Editing an antibody Fv against an Oenococcus helix-turn-helix regulator

The starting antibody covers a short helix and the loops on either side of it, and reaches across to the N-terminal region of its target, a helix-turn-helix transcriptional regulator from Oenococcus (possibly one domain of the full protein). All structures and binding changes here are computed predictions, not laboratory observations.

Target sequence: MSETYERAFQTATFENRVTSARNLRGWSIQDLAEKVAQSRGKDRLSINYIRSVISGHAHGRAYEETLEAIKQVLGI

Starting design: VH: EVKLLESGGGLVQPGGSQKLSCAASGFTFSKYWMSWVRQAPGKGLEWIGEINPNTGTANYTPSLKDKFIISRDNAKNTLYLQMSKVRSEDTALYYCARDYDMILEYWGQGTTLTVSS VL: DIVMTQAAFSNPVTLGTSASISCRSSKSIVFDDGNYYLYWYLQKPGQSPQLLIYQLSKRASGVPDRFSSSGSGTDFTLRISRVEAEDVGVYYCAQRYDNPLTFGGGTKLEIK

Binder residues carry VH or VL and are numbered sequentially along each chain, without an antibody numbering scheme. Residues with no chain label belong to the target.

At the start, VH faces S52, S55, H57 and H59, with further contacts at R7 and A8. VL covers R44, L45, S46, N48 and Y49. Each variant is built on the best design so far and compared with it, and its edits carry forward only if it takes that place.

Variant 1. VH D99->Y/Y100->R/D101->S rewrites the middle of CDR-H3. VH D99 hydrogen-bonds to H57, VH Y100 rests against H59, and VH D101 hydrogen-bonds to the H59 backbone. Think of this set as a large downgrade to predicted binding. No reliable pose emerges, so new contacts cannot be read. Changing three neighbors at once probably disrupts the loop's hold on the two histidines.

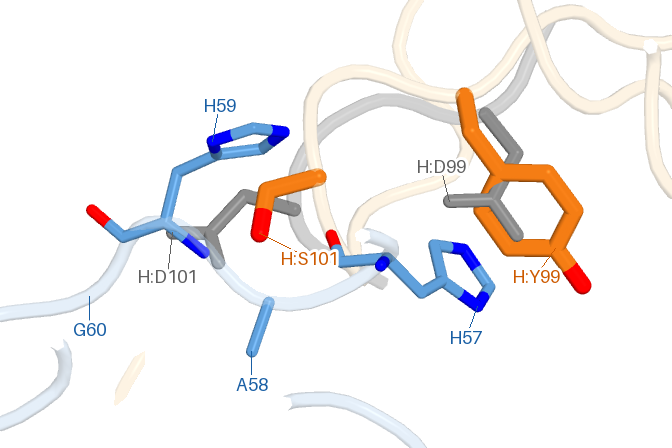
VH D101->S and D99->Y laid onto the earlier pose near H57 and H59, with old side chains gray, new ones orange and target residues blue. Each close-up shows one of several predicted models, with close polar atoms joined by dashes; only those that persist from model to model count as bonds in the text.

Variant 2. In VH W33->Q/D101->S, the CDR-H1 tryptophan being replaced lies against S55 and H57, and the aspartate bonds to the H59 backbone. According to the prediction, this variant binds far worse than the best design so far. Its placement is uncertain. Glutamine lacks the broad indole face and serine has less reach than aspartate, so either loss could matter.

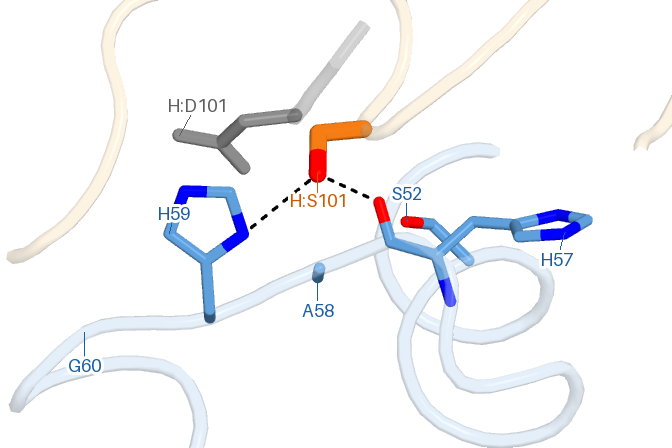
VH D101->S with S52, H57 and H59.

Variant 3. Next is VL D33->E/Y37->L/Y97->F/D98->V. VL Y37 contacts Y49, and VL Y97 lies against S46 and bonds to it through its own backbone. VL D33 only grazes R40, K42 and L45, as VL D98 does N48. The set is predicted to hurt binding, and gives no dependable pose. Losing the ring beside Y49 is one possible cause among the four edits.

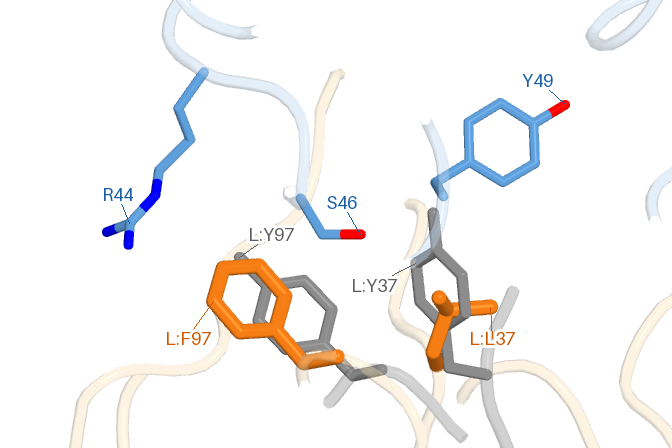
VL Y97->F and Y37->L with R44, S46 and Y49.

Variant 4. VH T55->S/D101->L changes a CDR-H2 threonine that brushes E15 and the aspartate bonded to the H59 backbone. With these edits, predicted binding weakens sharply. The complex is not placed with confidence. Leucine is the likelier cause, since its side chain cannot hydrogen-bond and would face a polar stretch of backbone.

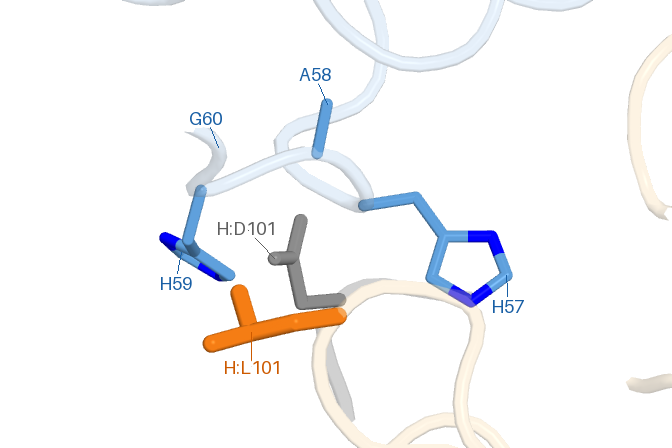
VH D101->L laid onto the earlier pose near H57, A58 and H59.

Variant 5. VL G34->N/R96->M alters a CDR-L1 glycine at the fringe of R61 and a CDR-L3 arginine whose backbone bonds to N48. The sequence containing this pair is expected to bind more loosely. No trustworthy pose results. A backbone bond could survive the substitution, so the known contacts do not explain the loss.

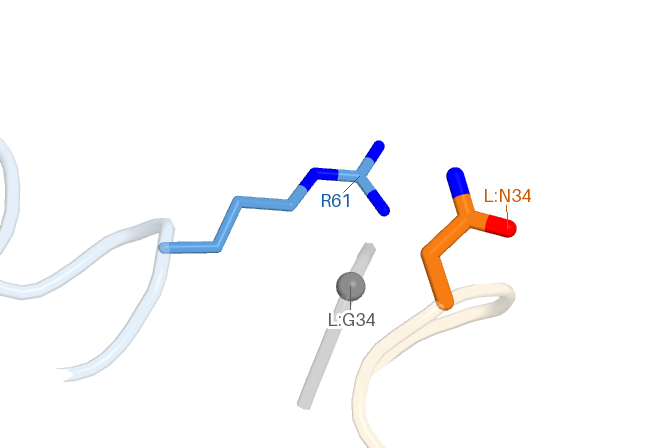
VL G34->N laid onto the earlier pose beside R61.

Variant 6. VH D99->V joins VL F31->D/Y37->F. VH D99 hydrogen-bonds to H57, VL F31 leans on R44 and L45, and VL Y37 meets Y49. When these edits are applied, binding should strengthen, and the variant becomes the best design so far. The pose shifts. VH V99 has no steady contact, VL D31 touches L45, and VL F37 lies against both S46 and Y49. VH W33 moves from S55 and H57 to R51, which also gains a salt bridge from VH E50. VH N54 leaves A8 to hydrogen-bond with E15. The benefit plausibly comes from this reseating, with a more acidic CDR-L1 facing a basic loop, though no edit is isolated.

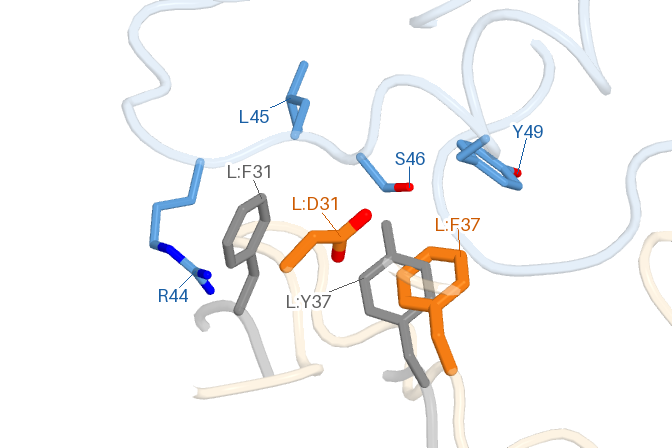
VL F31->D and Y37->F with R44, L45, S46 and Y49.

Variant 7. VL D33->N/N35->D/R96->E/Y97->F spans two loops. In the shifted pose, VL D33 forms salt bridges with R40 and K42, and VL N35 bonds to the R61 backbone. VL R96 keeps its backbone bond to N48 but sits near the like charge of R51, while VL Y97 hydrogen-bonds to R44 and S46. Think of the set as a major downgrade in modelled binding. The pose is unresolved. Losing the salt bridges and the tyrosine hydroxyl may outweigh any benefit from an acid near R51.

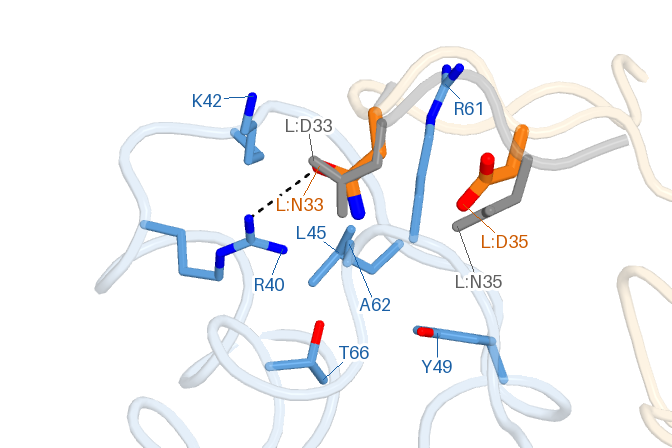
VL D33->N and N35->D with R40, K42, Y49 and R61.

Variant 8. VH N52->D with VL D33->T changes an asparagine bonded to E15 and the aspartate paired with R40 and K42. According to the prediction, this variant binds much worse than the best design so far. It has no settled pose. Both edits look electrostatically costly: one sets an acid beside E15, and the other withdraws an acid from two basic residues.

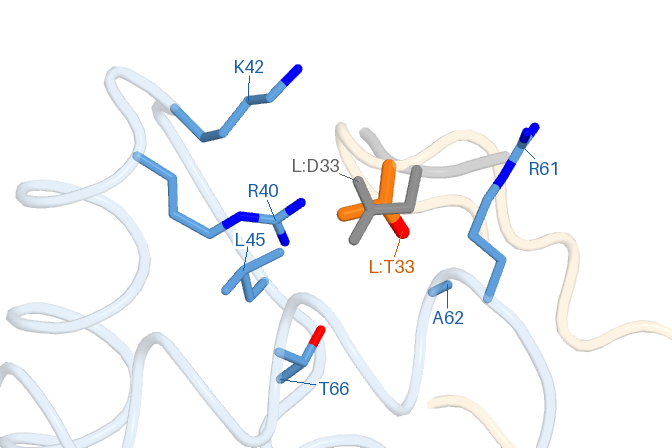
VL D33->T with R40, K42 and A62.

Variant 9. Consider VH W33->F/Y100->L with VL D31->K. The old residues rest on R51, H57 and L45, respectively. The combination is predicted to hurt binding badly, and leaves the placement in doubt. Less aromatic surface against R51 and H57 could contribute, as could a lysine facing the already positive R40 to R44 loop.

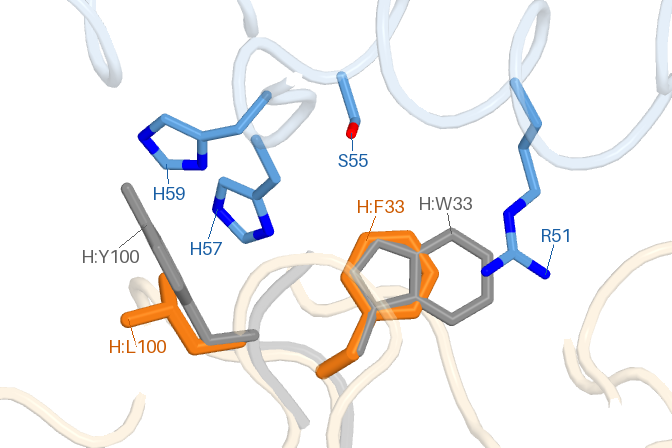
VH W33->F and Y100->L laid onto the earlier pose near R51, S55, H57 and H59.

Variant 10. VL G34->R/D98->E edits two peripheral residues, which make only glancing contact with R61 and N48, respectively. With this pair, predicted binding improves, and both edits enter the best design so far. VL R34 lies against R61 despite their like charges, VL E98 still just brushes N48, and VL N99 loses a hydrogen bond to N48. Arginines can stack, which may add useful surface, but these contacts do not clearly account for the gain.

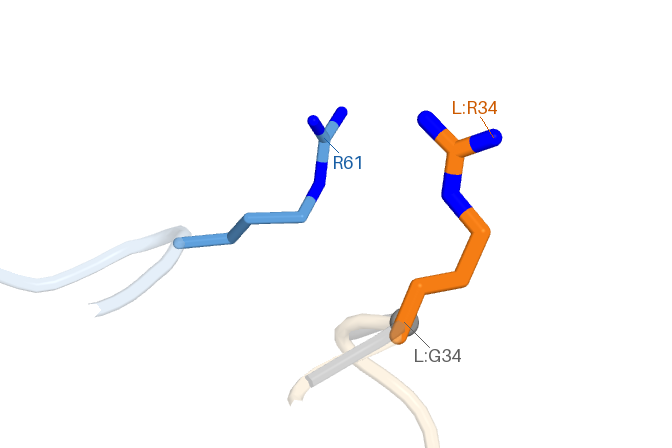
VL G34->R beside R61.

Variant 11. VL N35->V/R96->H/E98->V replaces the asparagine bonded to the R61 backbone, the arginine by N48 and R51, and the glutamate at the edge of N48. The sequence containing these edits is expected to bind far more loosely. No convincing pose appears. Valine cannot reproduce the asparagine's side-chain bond, and removing the acid may also be unhelpful near so basic a surface.

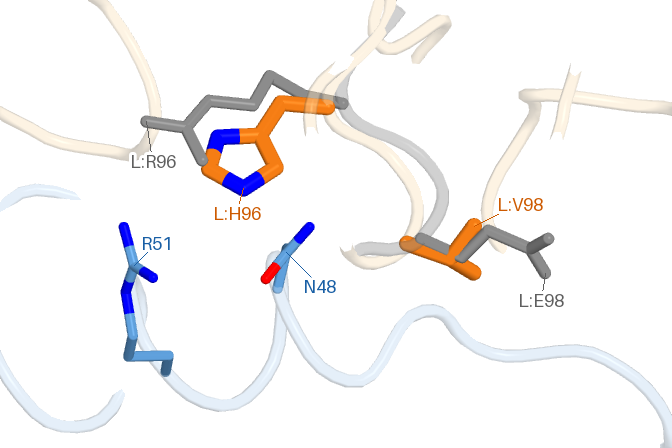
VL R96->H and E98->V laid onto the earlier pose near N48 and R51.

Variant 12. In VL S28->W/D33->G/Y97->H, the outgoing serine bonds to R44 through its backbone, the aspartate pairs with R40 and K42, and the tyrosine holds R44 and S46. When the set is applied, binding should weaken greatly. The pose is unreliable. Glycine cannot form the salt bridges, and histidine may be too short to stand in for tyrosine.

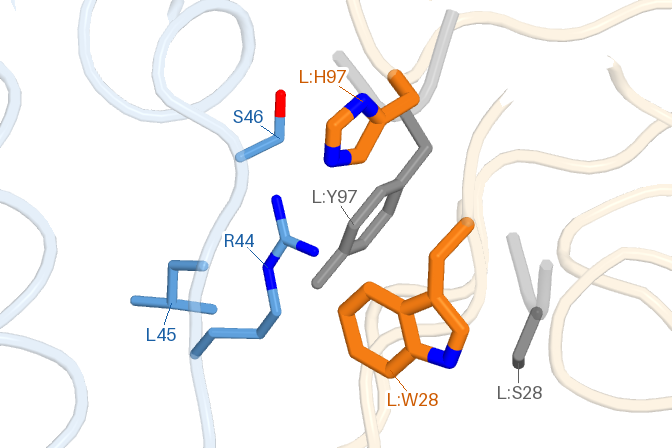
VL Y97->H and S28->W with R44, L45 and S46.

Variant 13. VH W33->K/D101->E comes with VL D33->Y. VH W33 lies on R51, VH D101 now hydrogen-bonds to S52 and H59, and VL D33 bridges R40 and K42. Think of these edits as a steep downgrade to computed binding. No firm placement is found. Lysine would put a positive charge against R51, tyrosine gives up the salt bridges, and glutamate may overreach a closely fitted site.

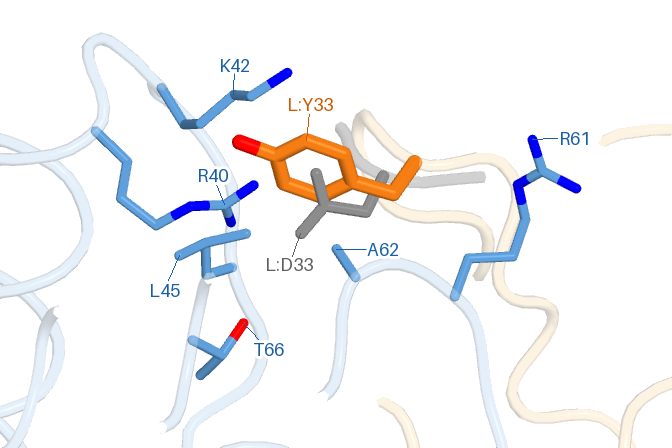
VL D33->Y laid onto the earlier pose near R40, K42 and A62.

Variant 14. VH Y100->F with VL Y97->H changes one tyrosine lying against H57 and H59 and another holding R44 and S46. According to the prediction, the variant binds far worse than the best design so far. Its pose is uncertain. Both replacements remain aromatic, which suggests that a ring alone is insufficient at one or both sites.

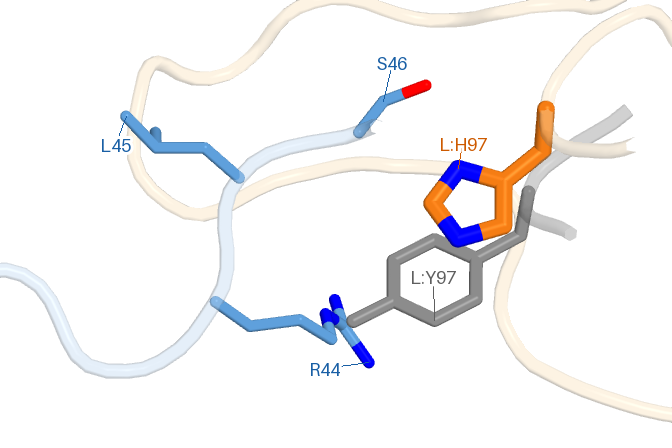
VL Y97->H with R44, L45 and S46.

Variant 15. Now take VH N52->W/N59->D with VL D32->S/Y97->R. The two asparagines only skim E15 and R51, respectively. VL D32 hydrogen-bonds to the backbone of D43 and R44, and VL Y97 grips R44 and S46. The set is predicted to hurt binding severely. The antibody adopts a different pose: VH W52 meets K35, VH D59 and VL R97 graze R25 and L24, and VL S32 has no lasting contact. Removing two holds on R44 may release the original site.

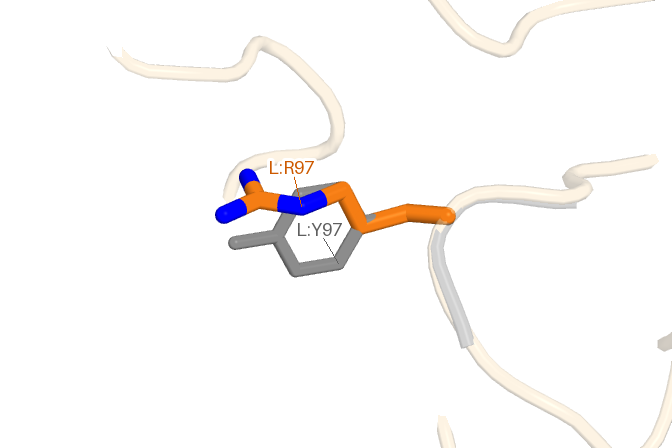
VL Y97->R, with the earlier binder laid onto this variant's pose.

Variant 16. VL D33->Y/Y54->M/E98->M changes the partner of R40 and K42, a framework tyrosine with no steady target contact, and the glutamate near N48. With these edits, modelled binding drops markedly. No dependable pose is obtained. The lost salt bridges are again the simplest explanation, although the framework edit could act indirectly.

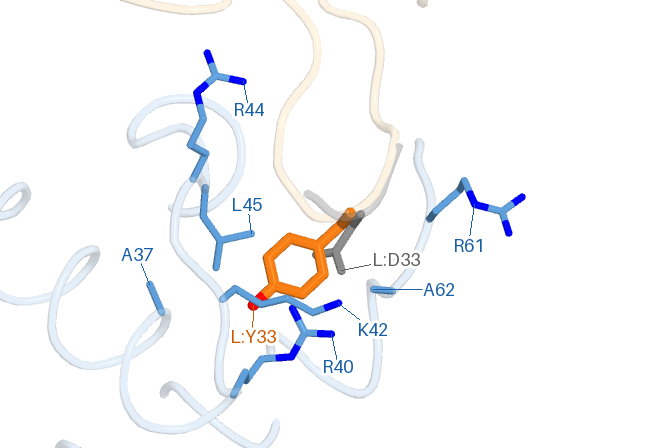
VL D33->Y laid onto the earlier pose near R40, K42, R44 and R61.

Variant 17. VH W33->F accompanies VL D31->E/R34->L/Y54->D. The first three old residues touch R51, L45 and R61, respectively, while VL Y54 has no consistent partner. The sequence containing this set is predicted to bind much more loosely. The placement is unresolved. Every variant replacing VH W33 has fared poorly, which points to the smaller ring, but never without other edits alongside.

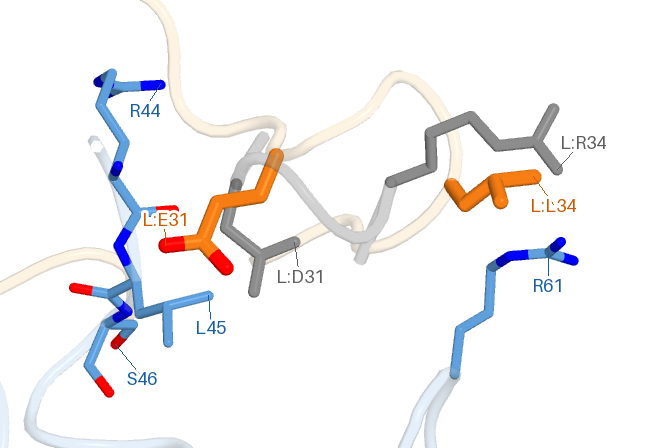
VL D31->E and R34->L laid onto the earlier pose near R44, L45 and R61.

Variant 18. VH T55->S/D101->N combines with VL R96->N/N99->D. VH T55 has no steady contact, and VH D101 bonds to S52 and H59. VL R96 sits near R51 with its backbone bonded to N48, which VL N99 only brushes. When these edits are applied, binding should strengthen, and the variant becomes the best design so far. VL D99 forms a salt bridge with R51 and a hydrogen bond to N48. VL N96 keeps the backbone bond and adds another bond to N48. VH N101 gives up S52 but retains the H59 backbone and gains a backbone-to-backbone bond with H57, while VH S55 stays out of contact. Elsewhere, VH N54 bonds to N16, VH Y100 bonds to H59, and VH M102 settles against S52. Better charge matching at R51 and a fuller hydrogen-bond network are likely reasons, though the four edits cannot be separated.

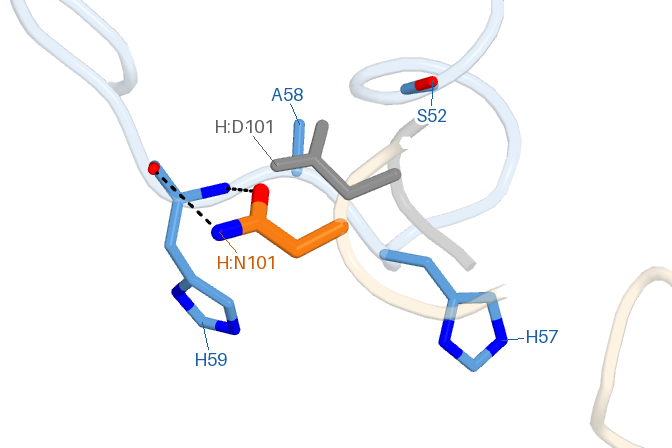
VH D101->N with S52, H57, A58 and H59.

Variant 18 is the best design overall. It carries VH T55->S/D99->V/D101->N and VL F31->D/G34->R/Y37->F/R96->N/D98->E/N99->D. It is predicted to bind far better than the start, with moderate confidence in the modelled interface.

Final design: VH: EVKLLESGGGLVQPGGSQKLSCAASGFTFSKYWMSWVRQAPGKGLEWIGEINPNSGTANYTPSLKDKFIISRDNAKNTLYLQMSKVRSEDTALYYCARVYNMILEYWGQGTTLTVSS VL: DIVMTQAAFSNPVTLGTSASISCRSSKSIVDDDRNYFLYWYLQKPGQSPQLLIYQLSKRASGVPDRFSSSGSGTDFTLRISRVEAEDVGVYYCAQNYEDPLTFGGGTKLEIK

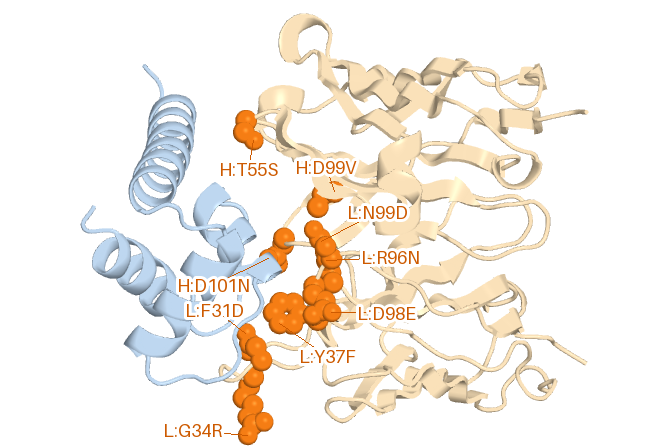
The final complex, with the target pale blue, the binder pale orange and side chains that differ from the start as orange spheres.

The predictions favor a binder that meets this target's basic patches with acids and its exposed backbone with polar groups. Because every variant combines edits, the preferences at single positions remain inferences.

On the R40 to S46 loop, they favor aspartate at VL 33 for R40 and K42, aspartate at VL 32 for the D43 and R44 backbone, and tyrosine at VL 97 for R44 and S46. Aspartate at VL 31 sits by L45. Along the helix, R51 is best served by tryptophan at VH 33 and acids at VH 50 and VL 99. N48 takes hydrogen bonds from VL N96 and VL D99, and Y49 takes nonpolar contact from VL F37 and VH M102.

The H57 to R61 loop suits tyrosine at VH 100, asparagine at VL 35, and asparagine or aspartate at VH 101, where shorter, longer and nonpolar replacements all appear in weaker variants. E15 and N16 suit the neutral amides of VH N52 and VH N54.

The predictions argue against replacing VH W33, VH Y100, VL D33 or VL Y97, even with similar residues. They also discourage positive charge facing R51 or the R40 to R44 loop, and an acid directly beside E15.